Biochemist: This site on a PqqD family protein from Lactobacillales asks a binder to satisfy a polar strand edge while covering an aromatic patch flanked by charges.

The target is: MFELLLDTEFLTFSDQAVLVKEGYIFEINETGEEIIRMIIKGNDIDDIKLYLFEKFNVVDKHELDNDVDNFVEFLLKNELARRVL

The starting nanobody is: EVQLVESGGGLVQPGGSLRLSCVGSGRIDGIDSMGWYRQAPGQEPEFLARIDEDGDIDYADSVKGRFTISRDLAKSTVYLQMDYLKPEDTAVYYCNADFSKYMISAWGQGTQVTVSS

Here is the predicted structure of the unmutated complex.
């Protein structure tokens, strides 16, 4: 499971979602926004992948799973999120 | 910790020139394009120019012929040469890097450009 770090802020405007860390702005797309919202609600990565598979009527589940893994990897490596129990 | 830092902004008279720089640091692998935007008070952000990893360039019509984007192939640096500046070019100028693999783009904190007598 994952959580946003305390100093990572999630903001939304009209059609745009962002993460803010130490004054730096990271713009995320609609899929990334859904992942962030599910992380905040306490869902694990398997729940996130299943939800997105259904929501976006995805044809290639392997590609979706890889995209989710890559997004979470970016969050961890840039200290936007951390692993939790 | 991706960080983009803009520099080169300042006060310039109409008709003058400025060169903006944007230096990327931290985890910058996976950038597939970099570009420039600006925002004046009370306005929506405006796209100006973008250069991708293949060297393909796109300009907004409003700045075509006056602004030139370029990059330093040896560094994670992109430049915006701004010529024939007008008072209407007054804004905060932002650098942006797109990480399509990660569904994220990163923004710099901006540099002020003021074109005034």
């Amino acid at each position: 499971m994952f959580e946003l770090l305390l100093d990572t802020e999630f903001l939304t405007f009209s059609d745009q979602a962002v993460l803010v860390k130490e004054g730096y702005i990271f713009e995320i797309n609609e899929t990334g926004e859904e992942i962030i919202r599910m992380i905040i609600k306490g869902n694990d990565i398997d729940d996130i992948k299943l939800y997105l598979f259904e929501k976006f009527n995805v044809v290639d589940k392997h590609e979706l799973d890889n995209d989710v893994d890559n997004f979470v990897e970016f969050l961890l490596k840039n200290e936007l999120a951390r692993r939790v129990l | 910790e991706v960080q983009l830092v803009e520099s080169g902004g300042g006060l310039v008279q109409p008709g003058g020139s400025l060169r903006l720089s944007c230096v990327g640091s931290g985890r910058i692998d996976g950038i597939d394009s970099m570009g420039w935007y600006r925002q004046a008070p009370g306005q929506e952000p405006e796209f100006l120019a973008r250069i991708d990893e293949d060297g393909d360039i796109d300009y907004a019509d409003s700045v075509k012929g006056r602004f030139t984007i370029s990059r330093d192939l040896a560094k994670s640096t992109v430049y915006l040469q701004m010529d024939y500046l007008k008072p209407e070019d007054t804004a905060v100028y932002y650098c942006n890097a797109d990480f399509s693999k990660y569904m994220i783009s990163a923004w710099g904190q901006g540099t002020q450009v003021t074109v005034s007598s």

How do they meet?

Structural biologist: Numbering each chain sequentially, the binder's S105 and W107 make backbone hydrogen bonds with target E27 and I25, while its CDR3 loop covers target F26, F71 and F74. All structures and outcomes here are computed, not measured, and real binding may differ.

Biochemist: Would ordering S105R give me a better binder?

Structural biologist: Yes, a far better one is predicted. This CDR3 position keeps its backbone bond to target E27, trading serine's other hydrogen bond for packing against that glutamate. Binder I104 loses touch with target I28. Positive charge near the acid may help, although no salt bridge appears. This variant becomes the template, the best design so far, on which edits build.

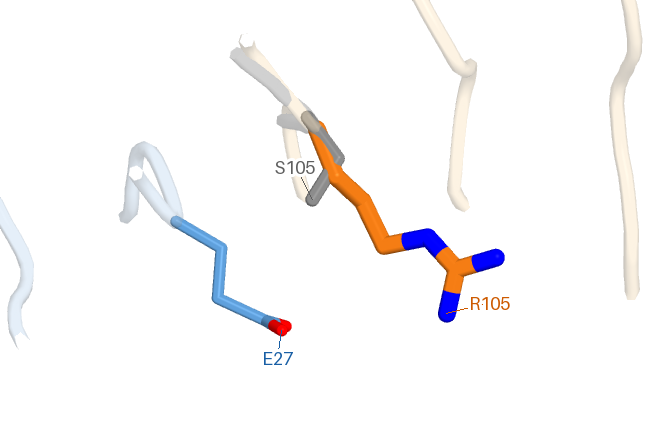
S105R beside target E27, with the old side chain gray, the new one orange and target residues blue. These views use one predicted model apiece and draw its polar contacts as dashes; a bond that most other predictions lack is treated as absent in the text.

Biochemist: Does Y102F enhance affinity over the template?

Structural biologist: No, predicted affinity is greatly diminished. Either ring at this CDR3 position rests on target N70 and F74, so the contacts don't explain the cost of removing the hydroxyl.

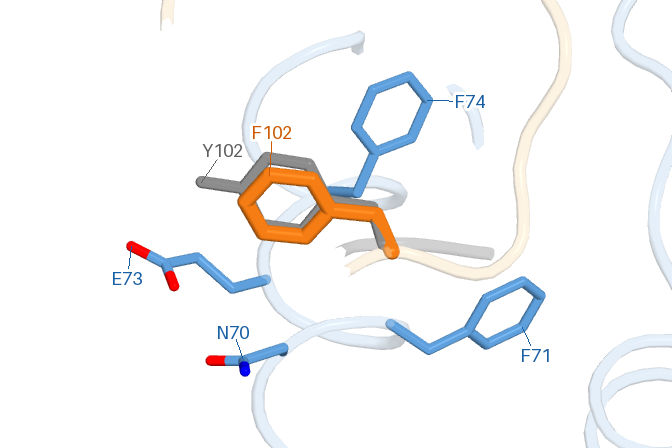
Y102F near target N70, F71, E73 and F74.

Biochemist: Is Y102F+M103I an upgrade or a downgrade?

Structural biologist: A large predicted downgrade. In the template, CDR3's M103 lies against target N29, T31 and F71, but this variant cannot be placed reliably. Y102F already hurts alone, leaving isoleucine's share unclear.

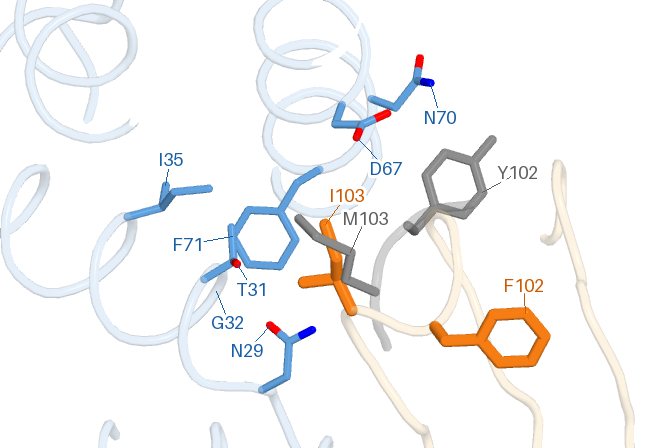
Y102F+M103I near target N29, T31, N70 and F71.

Biochemist: What's the binding verdict on R27N+M103G?

Structural biologist: Favorable: stronger predicted binding. In CDR1, arginine touches target K77 and N78, whereas asparagine touches K77 and hydrogen-bonds to its backbone. Glycine gives up methionine's packing but forms a backbone bond with target N29, perhaps through greater flexibility. Neither edit can be credited separately, and both enter the template.

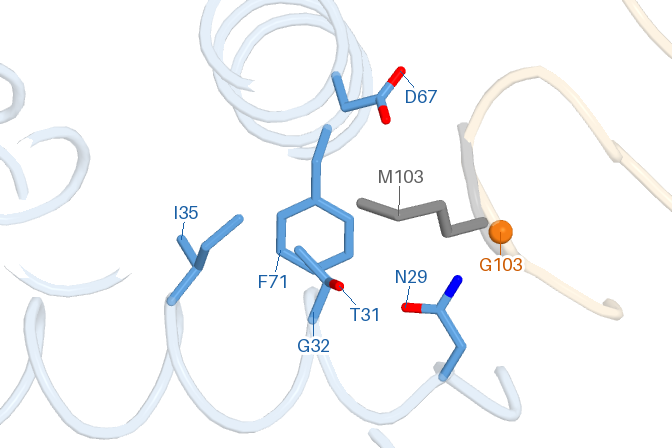
M103G near target N29, T31 and F71.

Biochemist: Would I104M give me a better binder?

Structural biologist: No, a worse one is expected. Isoleucine here in CDR3 meets target F26, F71 and F74. Methionine reaches target I28 but leaves F26, suggesting that its flexible chain covers the aromatic cluster less well.

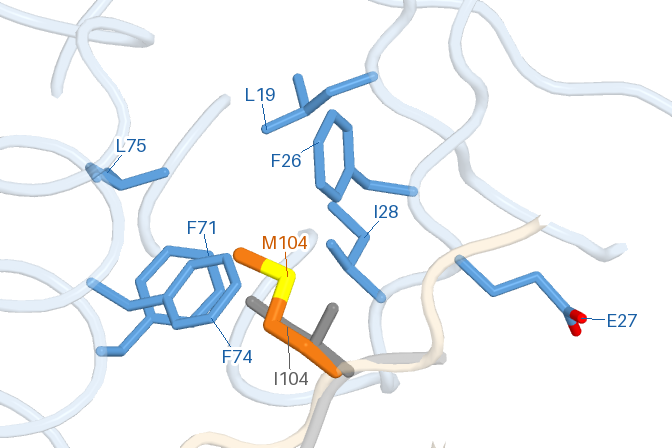
I104M among target F26, I28, F71 and F74.

Biochemist: Does F99A+R105F+A106S show enhanced affinity?

Structural biologist: No, modelled affinity falls sharply, and the binding orientation is uncertain. In the template, these CDR3 residues meet target F74, E27 and F26, respectively. Removing a ring, losing a charge or putting a hydroxyl against a greasy surface could each contribute.

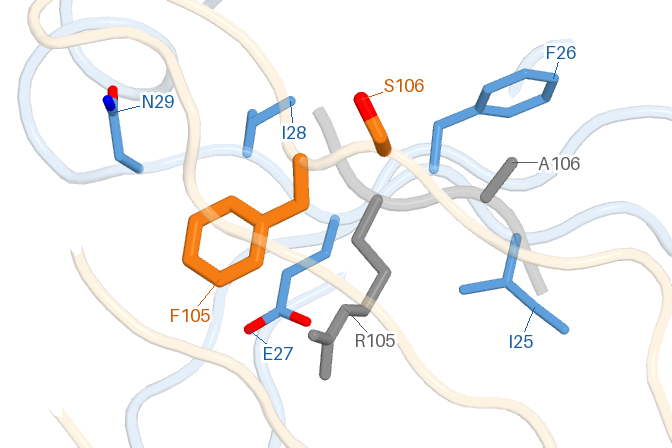
R105F+A106S beside target F26 and E27.

Biochemist: Is E53D+A106L an upgrade or a downgrade?

Structural biologist: Neither; a predicted sideways move, so the template stands. Neither acid at CDR2 position 53 engages the target consistently, and leucine rests on target F26 as alanine does. Binder V2 gains packing and N27 a hydrogen bond with target N78, without evident benefit.

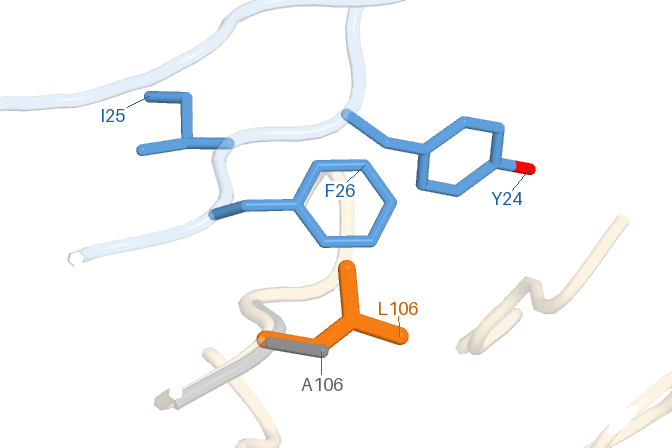
A106L beside target Y24, I25 and F26.

Biochemist: What's the verdict on N27L+Y102F+I104F?

Structural biologist: Unfavorable: much weaker predicted binding. Leucine still touches target K77 but loses the hydrogen bond. Binder F102 keeps tyrosine's partners and F104 adds target I28 and L75, while binder G103 loses its bond to target N29. Lost hydrogen bonds may matter, but Y102F is also a suspect.

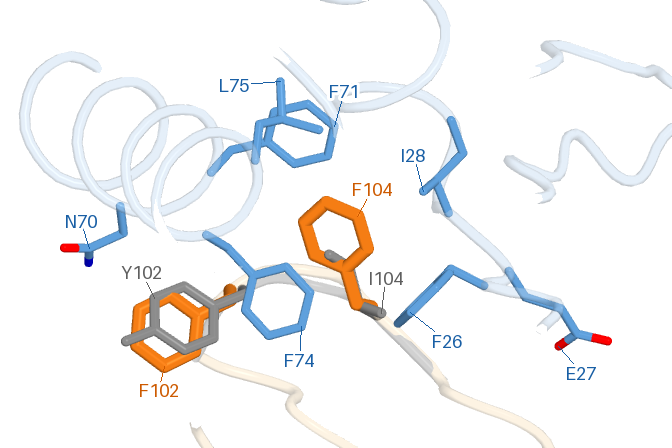
Y102F+I104F among target F26, I28, N70, F74 and L75.

Biochemist: Would ordering I104L get me a better binder?

Structural biologist: No, the prediction is a worse binder. Leucine retains target F26 and F74 but exchanges F71 for I28. Since it is isoleucine's isomer, the likely issue is where the chain branches.

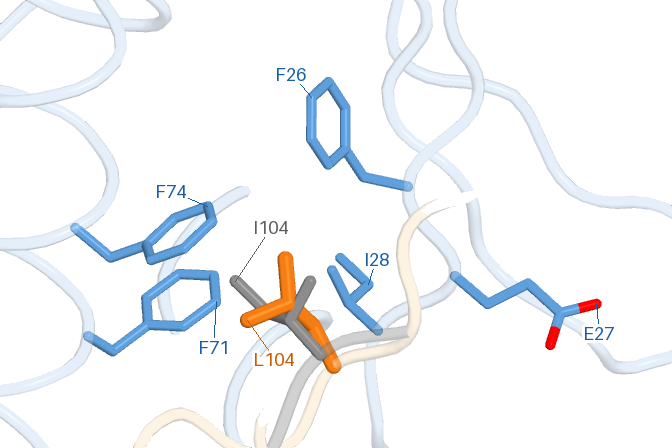
I104L among target F26, I28, F71 and F74.

Biochemist: Does N27Y+I104F enhance affinity?

Structural biologist: No, computed affinity is comparable, and neither edit is kept. Tyrosine spreads across target F74, K77 and N78, and phenylalanine adds target I28 and L75. The hydrogen bonds to the backbones of target K77 and N29 disappear, so broader packing may just offset their loss.

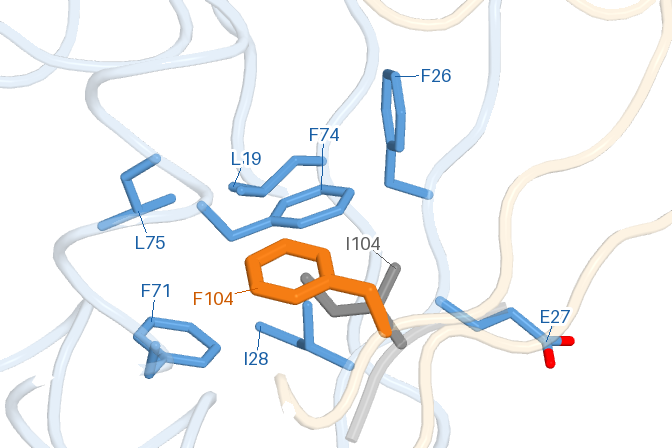
I104F among target F26, I28, F71, F74 and L75.

Biochemist: Upgrade or downgrade for F99L+I104P?

Structural biologist: A steep predicted downgrade, with no dependable arrangement of the complex. Both original residues touch target F74. Proline removes a backbone NH and might distort the neighboring strand pairing, though its effect cannot be separated from leucine's.

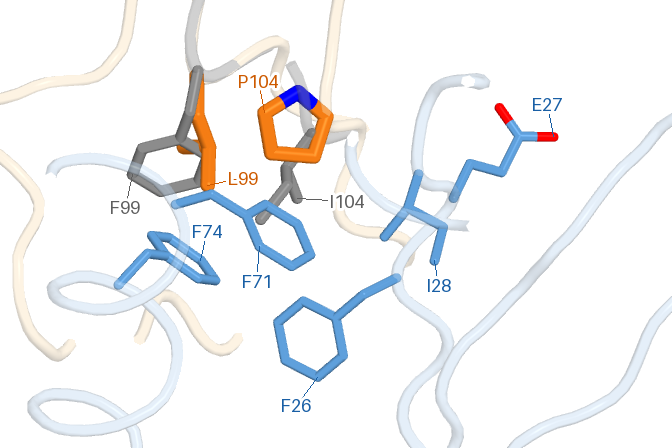
F99L+I104P laid onto the earlier design's pose, near target F26, F71 and F74.

Biochemist: What's the binding verdict on N27V+Y102I+A106H?

Structural biologist: Unfavorable: far weaker modelled binding. Valine touches target K77 without asparagine's hydrogen bond. Isoleucine adds target F71, and histidine adds target Y24 and a hydrogen bond to I25's backbone. However, binder K101 leaves target N70, and binder Q109 loses its hydrogen bond to target E22's backbone. The losses apparently dominate, with no single edit identifiable as the cause.

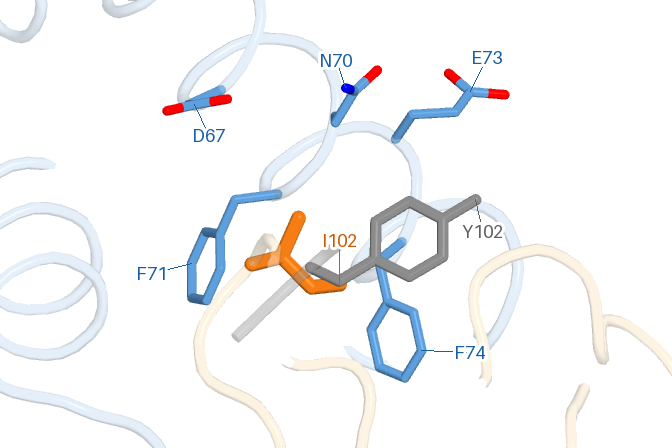
Y102I near target N70, F71 and F74.

Biochemist: Would G103R give me a better binder?

Structural biologist: No, a worse one is predicted. Arginine forms a salt bridge with target D67 and touches N29, but glycine's backbone bond to N29 goes. Binder W107 also stops packing against target E27, and Q109 releases target E22. Backbone pairing seems worth more here than the charge pair.

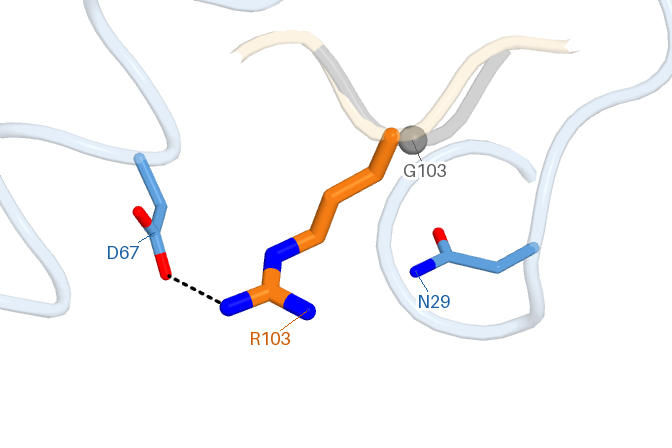
G103R beside target N29 and D67.

Biochemist: Does Y102L show enhanced affinity?

Structural biologist: No, expected affinity is comparable, so tyrosine stays. Leucine keeps target N70 and F74, although binder K101 loses N70. On this template, neither a ring nor a hydroxyl appears essential.

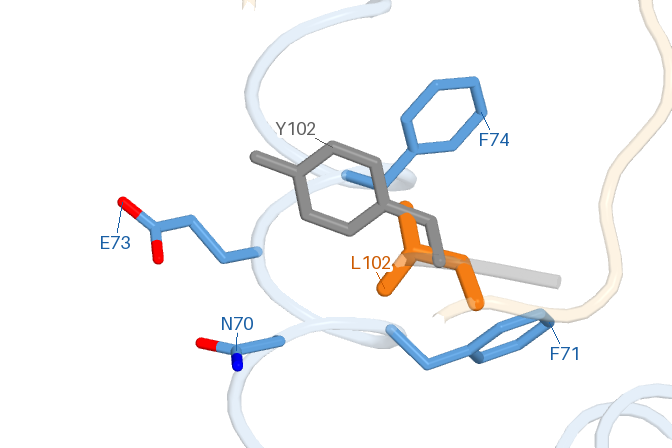
Y102L near target N70 and F74.

Biochemist: Is Y102M an upgrade or a downgrade?

Structural biologist: A predicted downgrade. Methionine has the same partners as leucine, and binder K101 again leaves target N70. Binder Q109 additionally loses its bond to target E22, which might account for the difference.

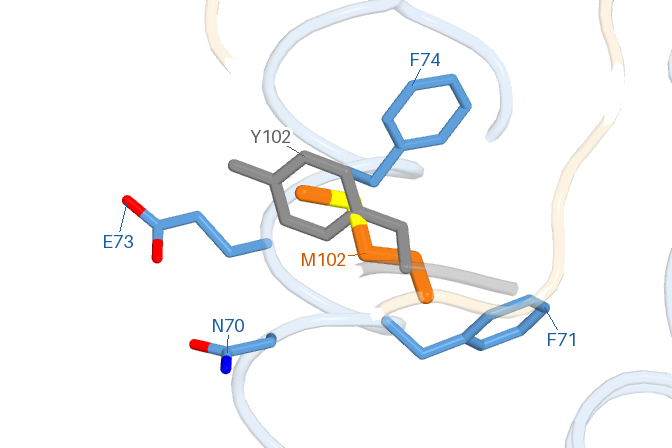
Y102M near target N70 and F74.

Biochemist: What's the verdict on R105W?

Structural biologist: Unfavorable: weaker computed binding. Tryptophan preserves the backbone bond and packing with target E27 and even reaches target N29. That supports the inference that arginine's charge matters more than its bulk.

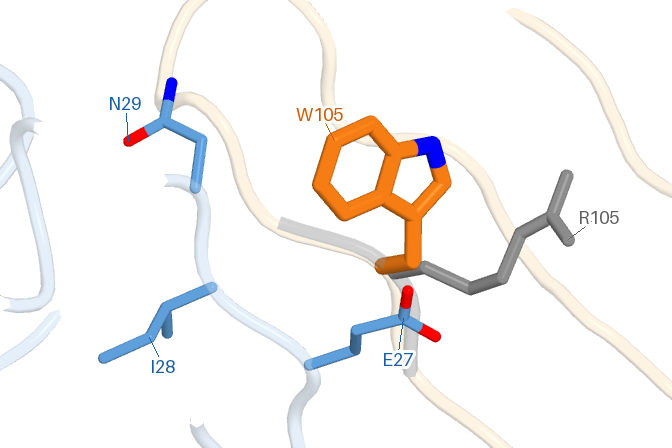
R105W beside target E27, I28 and N29.

Biochemist: Would ordering N27D+Y102M+A106P give me a better binder?

Structural biologist: No, a far worse one is expected. Aspartate makes a salt bridge with target K77 in place of the bond to its backbone. Methionine and proline keep their predecessors' partners. Binder V2 gains target F74, but the K101 and Q109 losses seen with Y102M recur. Methionine probably explains part of the decline; the other edits' shares are unresolved.

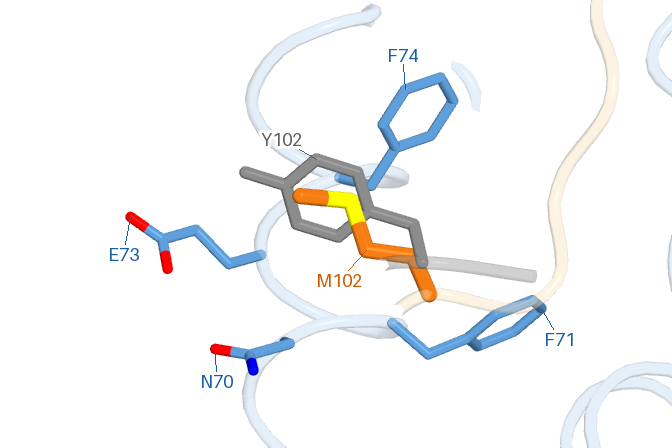
Y102M near target N70, F71, E73 and F74.

Biochemist: Does E53D+S100K+I104V enhance affinity over the template?

Structural biologist: Yes, predicted affinity is enhanced, and all three edits are kept. Valine, beta-branched like isoleucine, holds target F26, F71 and F74. Binder positions 53 and 100, in CDR2 and CDR3, make no lasting target contact before or after. The contacts neither explain the gain nor single out an edit.

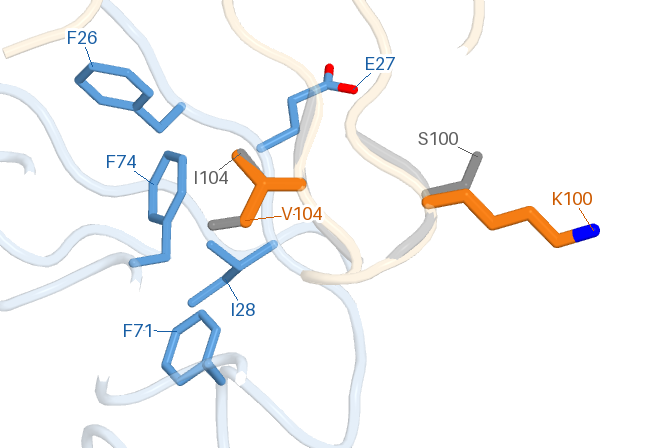
S100K+I104V, with target F26, F71 and F74.

Biochemist: Which design comes out best overall?

Structural biologist: The one carrying R27N+E53D+S100K+M103G+I104V+S105R, predicted to bind far better than the start, with a confidently modelled interface.

Its sequence is: EVQLVESGGGLVQPGGSLRLSCVGSGNIDGIDSMGWYRQAPGQEPEFLARIDDDGDIDYADSVKGRFTISRDLAKSTVYLQMDYLKPEDTAVYYCNADFKKYGVRAWGQGTQVTVSS

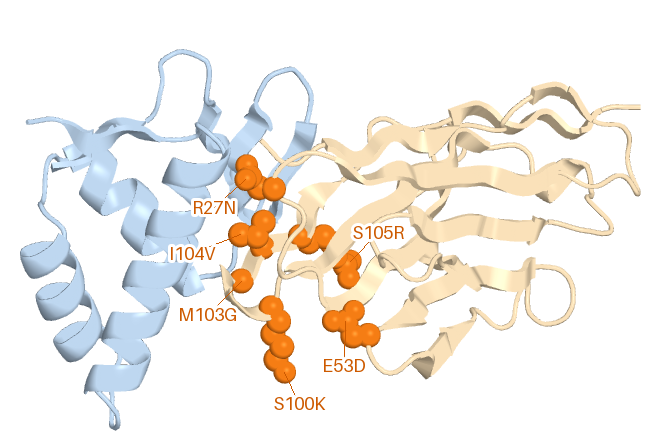
The final complex, with the target pale blue, the binder pale orange and side chains that differ from the start as orange spheres.

Biochemist: So what does this target want from a binder?

Structural biologist: The predictions favor backbone pairing from binder G103, R105 and W107 to target N29, E27 and I25, with positive charge at 105. At binder position 104, they favor a compact, beta-branched hydrophobe touching target F26, F71 and F74 together. Binder F99 and Y102 cover target F74, with leucine tolerated at 102, and alanine suffices at 106 against target F26. Around the rim, binder N27 and Q109 hydrogen-bond to the backbones of target K77 and E22, while framework V2 and Q3 rest on target F26 and Y24.

They disfavor phenylalanine or methionine at binder position 102, arginine at 103, leucine or methionine at 104, and tryptophan at 105. Proline in the pairing segment looks risky, though it appears only alongside other edits. Above all, they suggest no gain from sacrificing a hydrogen bond to the target's backbone for extra packing or a salt bridge.